Engineer: The target is riboflavin kinase from Thermoprotei, and the site is a patch of helices, strands and loops on its surface.

Target sequence: MMLRVEATVVSGIGDGRKYVSLPVYTDILSRILGSKPYYGTLNVVLSSLSVDELMSICTPGIVNDIVLGDVSYGGFYYWYSKILERRNGISEDVIVVRPFRSKNPKNVVEVISDKCLREYLGLVDGDVITIEFKC

Starting minibinder, 66 residues: MKAKEKFEKKLAEKVKDKEKYYDLLQWMISASDEQDAEVAIEFFEEYLGDDADEAIAIYKEYLKEQ

Here is the predicted structure of the unmutated complex.
């Protein structure tokens, strides 16, 4: 089943480059994505639902918290997804994530790709894209 | 003394926050390509401030050992 949601590109409050570049996350994300992730995330606001509503419709994958030494690294929910960029006709396979410890608003998710999506798709804040979630 | 041990000793002297310590250590040991090295150096500079140059010198020594 596929779920299509419009989303608006925003700048998030997290540090996606730090997050994705930490080996504890890079290793896991590489396995989920199937390739080495670009060190960064694209933050988007879902236009029609919160993350809680998304999870009720489309069951996420789960990565639990990871402990290294005395430090706990937060887990995340994830969805195999596709970005559909209408202006360019480009379709790109991605992973959408919602970290357990996210401080973003409840309708914000982060998109991970093996490409810099802003550059690859020509995206700036305020642009609207369609995300197709694989459920 | 190998560069990894020198780096760990330097971090233990300069970094008291355990989260910062483990983040910095992870970036040091994960060097798989030039991009990873550039990212590691970026975060060494961000997190270590005035101590970064010494840490980067040790890190570059570590990279040569790999």
């Amino acid at each position: 089943m596929m779920l299509r949601v419009e989303a608006t590109v925003v700048s998030g409050i997290g540090d996606g480059r730090k997050y994705v570049s930490l080996p504890v996350y890079t290793d896991i994300l590489s396995r989920i994505l199937g390739s080495k992730p670009y060190y960064g995330t694209l933050n988007v606001v879902l236009s029609s639902l919160s993350v809680d509503e998304l999870m009720s419709i489309c069951t996420p994958g789960i990565v639990n918290d990871i402990v290294l030494g005395d430090v706990s690294y937060g887990g995340f929910y994830y969805w195999y997804s596709k970005i559909l960029e209408r202006r360019n006709g480009i379709s790109e396979d991605v992973i959408v994530v919602r970290p357990f410890r996210s401080k973003n608003p409840k309708n914000v998710v982060e998109v991970i790709s093996d490409k810099c999506l802003r550059e690859y798709l020509g995206l700036v804040d305020g642009d609207v894209i369609t995300i197709e979630f694989k459920c | 003394m190998k560069a990894k041990e020198k780096f760990e000793k330097k971090l233990a002297e300069k970094v008291k926050d355990k989260e910062k310590y483990y983040d910095l250590l992870q970036w040091m040991i994960s060097a798989s390509d030039e991009q990873d090295a550039e990212v590691a150096i970026e975060f060494f500079e961000e997190y270590l401030g005035d101590d970064a140059d010494e840490a980067i010198a040790i890190y570059k020594e570590y990279l040569k050992e790999q």

How do the two meet?

Analyst: Every structure and binding effect here is computed, not measured. Binder helix 2 lies against target K18, S21 to V24, and G69 to Y73. Binder helix 3 faces target D15, R17, K18, K36 and Y39. Both chains have a K18, so it matters whose it is.

Engineer: The starting design is the current lead. What does E42A, in helix 3, do?

Analyst: It is predicted to weaken binding greatly. Binder E42 rests against target R17 and forms a salt bridge with it. Alanine has neither the charge nor the reach, which may be why no reliable bound arrangement emerges.

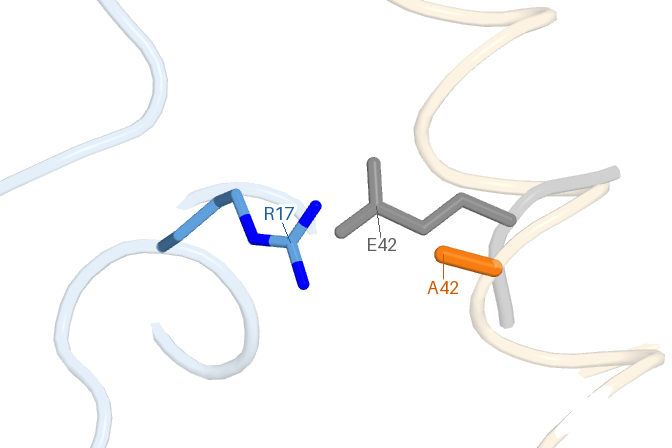
E42A beside target R17, with the old side chain gray, the new one orange and target residues blue. These views use one predicted model apiece and draw its polar contacts as dashes; the text counts only contacts that most of the models share.

Engineer: What about K18E/D23R/E42Y?

Analyst: It comes out far behind, with no dependable placement. The original residues form salt bridges with target D70, K18 and R17, respectively. Two charges are reversed and the third removed, so any of the mutations could contribute.

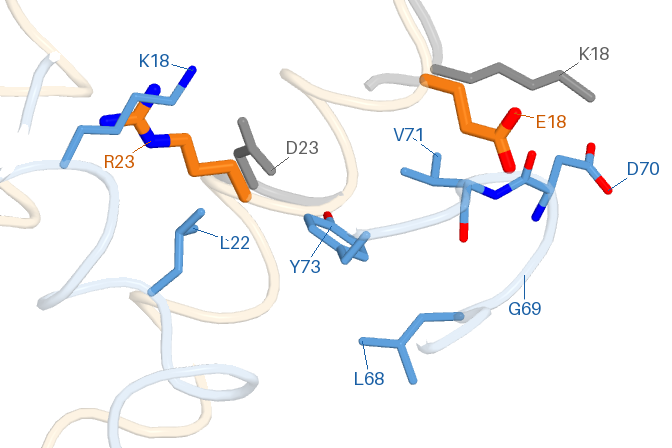
D23R/K18E laid onto the earlier design's pose, near target K18, L22, D70 and Y73.

Engineer: And Q26V/D36L/E42D?

Analyst: Predicted binding is sharply reduced, and the pose is uncertain. In the current lead, Q26 hydrogen-bonds to target Y73 and the V24 backbone, while binder D36 engages target K36 and Y39. Valine and leucine side chains cannot make those polar links, though their effects aren't separated here.

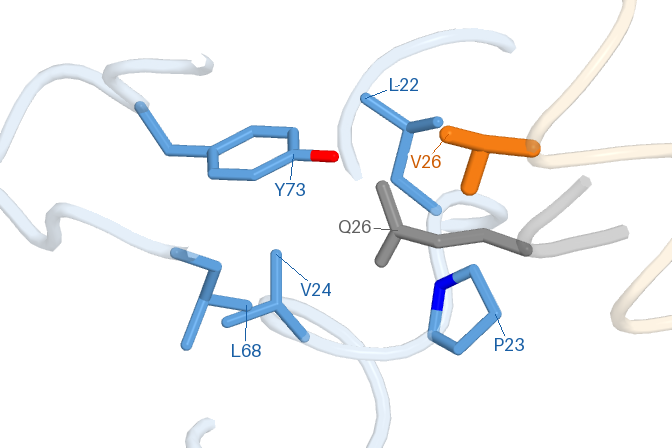
Q26V among target P23, V24, L68 and Y73.

Engineer: How does K18D, in helix 2, fare?

Analyst: It scores below the current lead. The salt bridge to target D70 gives way to two neighbouring negative charges, which probably repel.

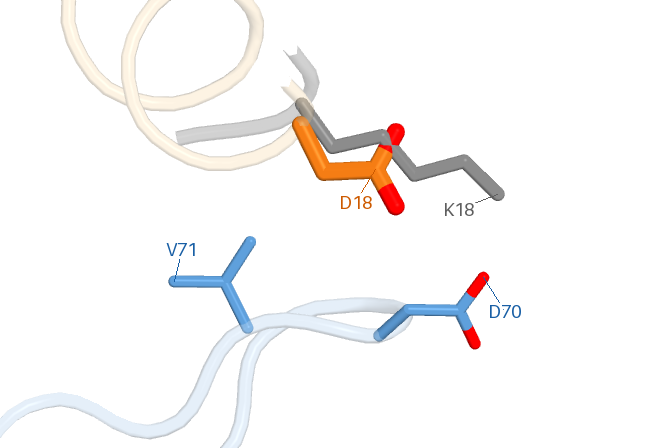
K18D beside target D70 and V71.

Engineer: What happens with W27Y/D36Y?

Analyst: The pair is predicted to impair binding severely, leaving no trustworthy pose. Binder W27 lies against target K18 and L22 and hydrogen-bonds to S21. Tyrosine offers a smaller ring there, and at 36 it removes the charge that pairs with target K36. Either loss could matter.

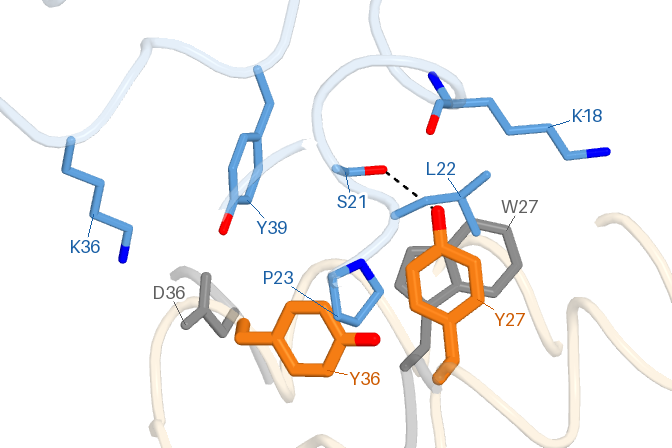
W27Y/D36Y with target K18, S21, L22, K36 and Y39.

Engineer: And E19Q, in helix 2?

Analyst: It is predicted to strengthen binding and becomes the current lead. Binder E19 leans on target V71, whereas the neutral glutamine hydrogen-bonds to target Y73. That bond may explain the gain, although the salt bridge from binder D23 to target K18 disappears.

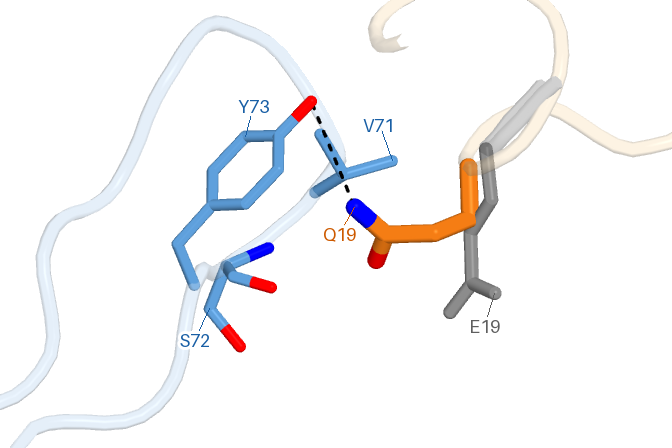
E19Q beside target V71, S72 and Y73.

Engineer: What does F43I do in helix 3?

Analyst: Predicted binding is reduced. Phenylalanine covers both target R17 and K18, while isoleucine reaches only K18. A broad ring likely suits their long aliphatic stems better. New contacts from binder Q19 to the target S72 backbone and from binder Q26 to target L22 don't compensate.

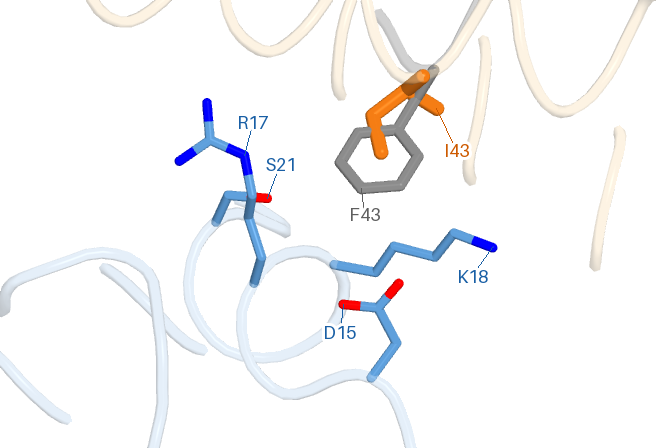
F43I near target D15, R17, K18 and S21.

Engineer: How about Q19E/F43N?

Analyst: This design comes out behind. Binder position 19 trades its hydrogen bond with target Y73 for the earlier V71 contact. The small, polar N43 loses target R17 and only grazes K18. Both changes plausibly cost something.

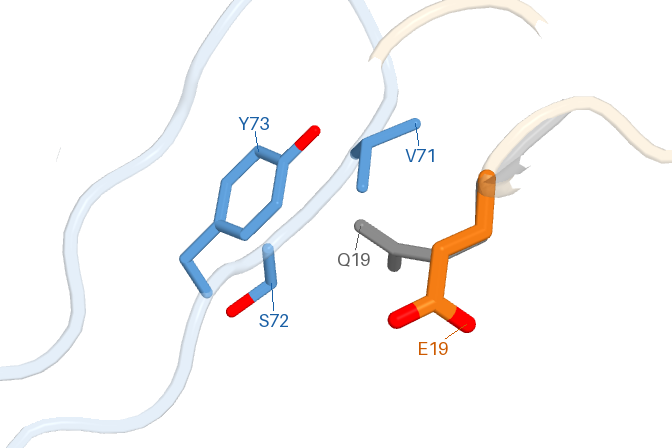
Q19E beside target V71, S72 and Y73.

Engineer: And K10L/S30A/E45K?

Analyst: It scores above the current lead, so all three mutations carry forward. Binder A30 sits against target P23 as serine did, and a methyl group may suit that nonpolar ring better. Positions 10 and 45, in helices 1 and 3, make no lasting target contact. Binder D23 also regains its bridge to target K18, but no single mutation can take the credit.

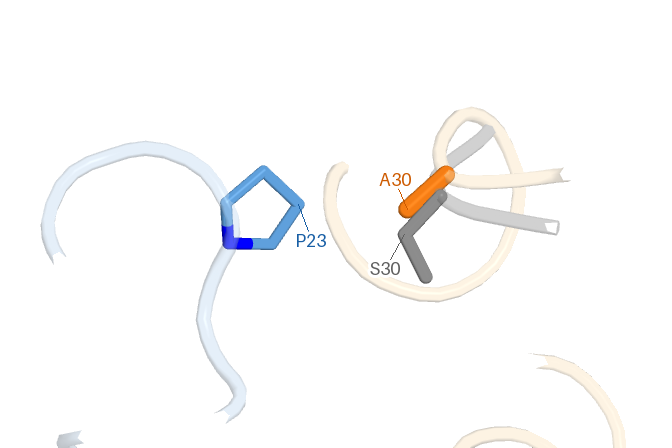
S30A beside target P23.

Engineer: What comes of W27Y/E42D?

Analyst: It is predicted to weaken binding. Binder Y27 still hydrogen-bonds to target S21, adds a bond to the K18 backbone and touches S21, L22 and P23, but lacks tryptophan's packing against K18. Binder D42 keeps the bridge to target R17 without the packing, and binder D23 loses its bridge.

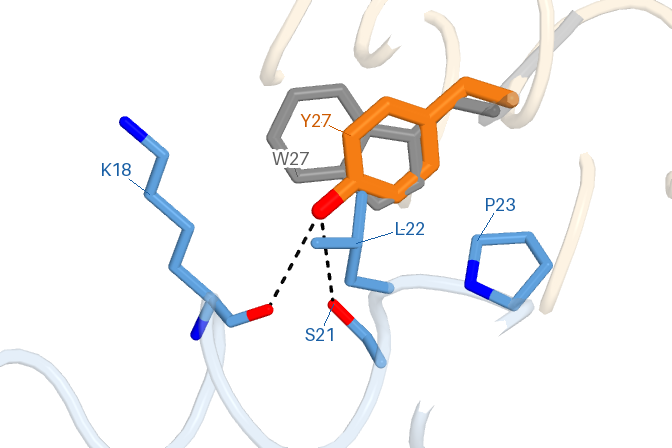
W27Y among target K18, S21, L22 and P23.

Engineer: And E42D alone?

Analyst: Predicted binding is essentially unchanged, and the current lead keeps E42. The shorter acid still pairs with target R17, so charge seems to matter more than length. That points to W27Y as the likely cost in the previous design.

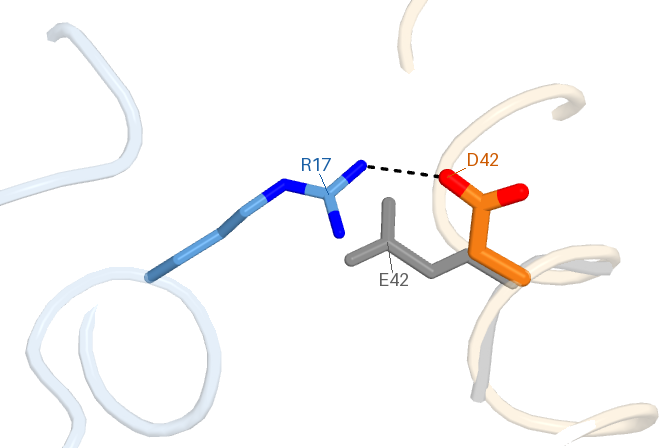
E42D beside target R17.

Engineer: What about D23F, in helix 2?

Analyst: It scores far below the current lead and cannot be placed with confidence. Binder D23 bridges to target K18, touches L22 and hydrogen-bonds to Y73. A bulky nonpolar ring probably fits poorly among those polar partners.

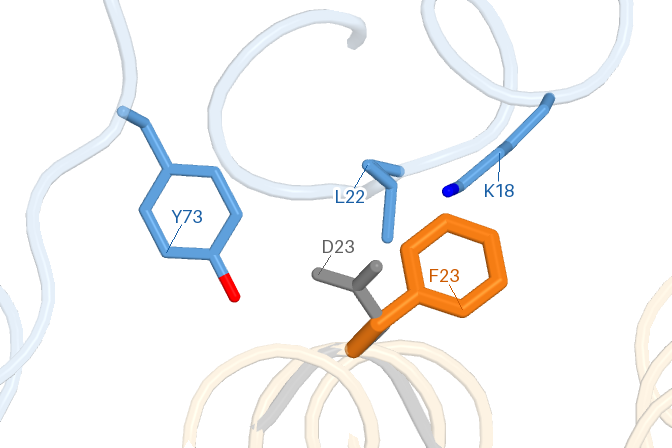
D23F laid onto the earlier design's pose, near target K18, L22 and Y73.

Engineer: How does K4L/Y59M, in helices 1 and 4, turn out?

Analyst: It comes out ahead in the prediction and is now the current lead. Neither position holds a target contact before or after. Elsewhere, target K18 gains a salt bridge with binder E46, while losing its bridge with binder D23 and its hydrogen bond with binder Y47. The contacts don't clearly explain the gain, which may be indirect.

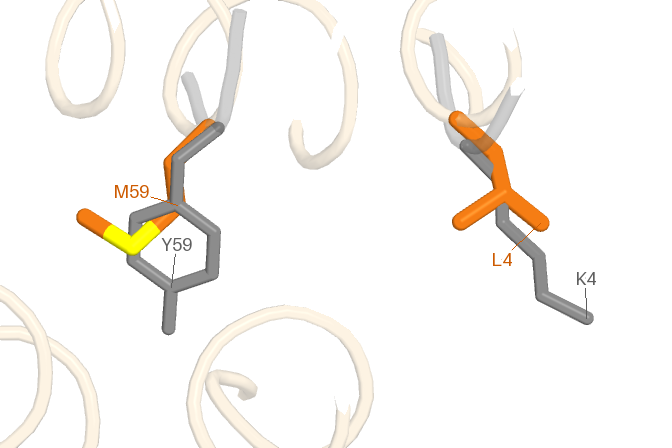
K4L/Y59M, with no target residue close enough to be drawn.

Engineer: And D23K/E46R?

Analyst: Predicted binding falls steeply, with no reliable pose. Both original acids lie near target K18, so positive replacements probably repel it. Binder E46 also sits near the like-charged target D15, but any relief there fails to rescue the pair.

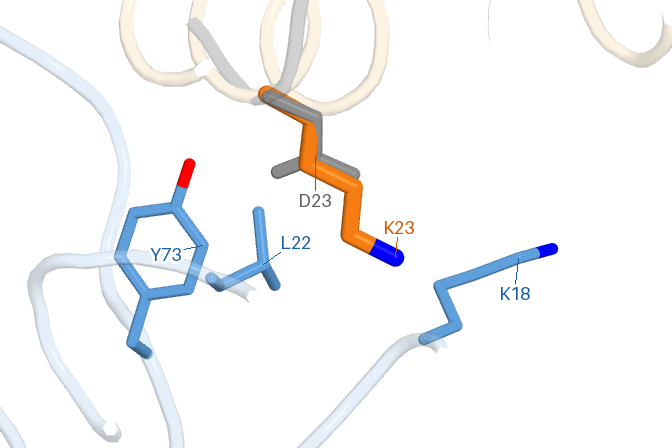
D23K laid onto the earlier design's pose, near target K18, L22 and Y73.

Engineer: What does E42A/F43Y/Y47N do?

Analyst: It is predicted to impair binding heavily. Binder Y43 preserves the packing against target R17 and K18 and adds a hydrogen bond to the K18 backbone. However, binder A42 only brushes R17, N47 loses tyrosine's contact with target K18, and D23 loses its backbone hydrogen bond to target Y73. Since E42A alone was so costly, it is a likely contributor.

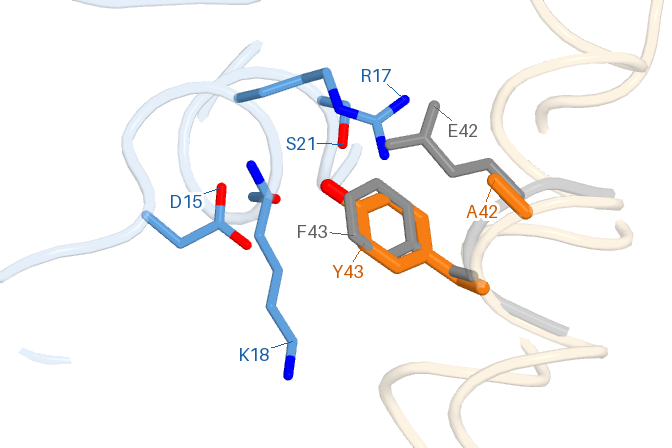
F43Y/E42A near target D15, R17, K18 and S21.

Engineer: How about K18Y?

Analyst: That design lands far behind in the prediction. Lysine lies against target D70 and pairs with its charge, while tyrosine scarcely reaches D70 or V71. Binder Y47 regains its hydrogen bond to target K18, but binder D23 loses its backbone bond to Y73, which may add to the cost.

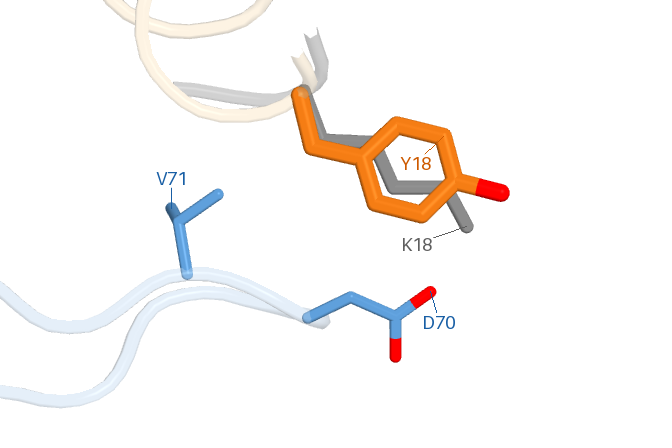
K18Y beside target D70 and V71.

Engineer: And F43D/E46L?

Analyst: Predicted binding is greatly reduced. Binder D43 gains a salt bridge to target R17 but gives up the ring's packing, and L46 loses the bridge to target K18. Binder E42's packing and D23's backbone bond also go, though Y47's hydrogen bond returns. The new charge pair apparently cannot offset these losses.

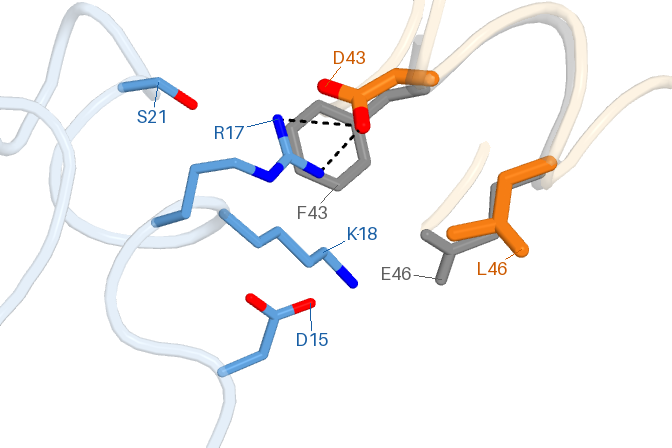
F43D/E46L near target D15, R17, K18 and S21.

Engineer: What about K18E alone?

Analyst: It scores below the current lead. Like aspartate, glutamate replaces the salt bridge with a negative charge beside target D70, probably repelling it. Binder Y47's restored hydrogen bond to target K18 doesn't make up the difference.

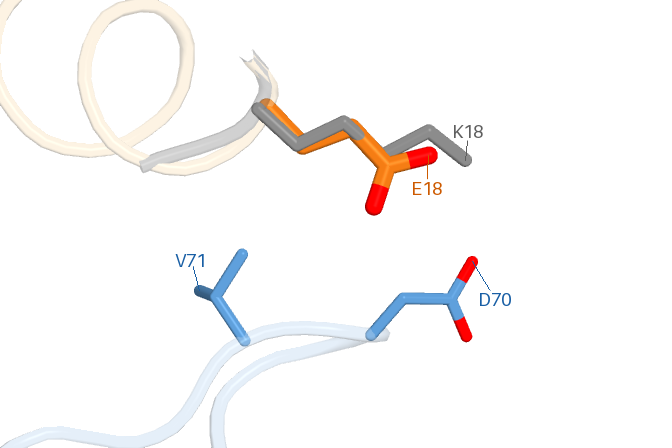
K18E beside target D70 and V71.

Engineer: Which design is best overall?

Analyst: The one carrying K4L/K10L/E19Q/S30A/E45K/Y59M. Its predicted binding is far better than the starting design's, and its interface is modelled with confidence.

Its sequence: MKALEKFEKLLAEKVKDKQKYYDLLQWMIAASDEQDAEVAIEFFKEYLGDDADEAIAIMKEYLKEQ

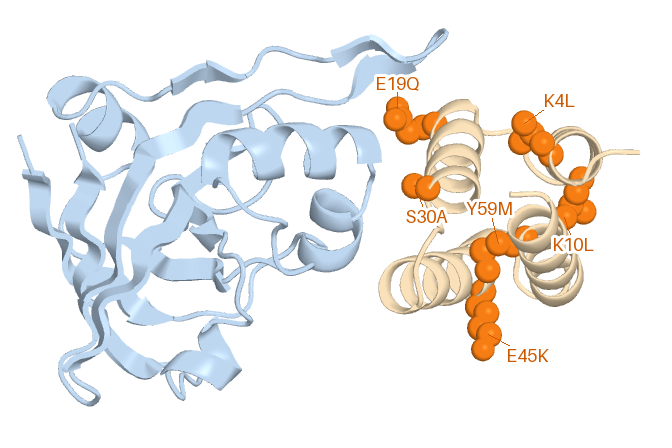
The whole final complex, with the target pale blue, the binder pale orange and side chains that differ from the start as orange spheres.

Engineer: So what does this target want from a binder?

Analyst: The predictions favor matched charges around aromatic packing. On the binder, that means lysine at 18 for target D70, either acid at 42 for target R17, and aspartate at 23 near target K18 and Y73. Binder W27 and F43 supply broad rings against target R17, K18 and L22. Glutamine is preferred to glutamate at 19, although in the best design it rests against target V71 and Y73 without the earlier hydrogen bond.

Binder Q26, A30, D36, E46 and Y47 look worth keeping, but the evidence comes only from combined mutations. Binder Y22, D33 and V39 also contact the target and are untested. Changes away from the interface can help too, for unclear reasons.

The predictions disfavor an acid or tyrosine at binder position 18, a smaller ring at 27, loss of the acid at 42, and nonaromatic residues at 43. At 23 they disfavor phenylalanine, and probably a positive charge as well.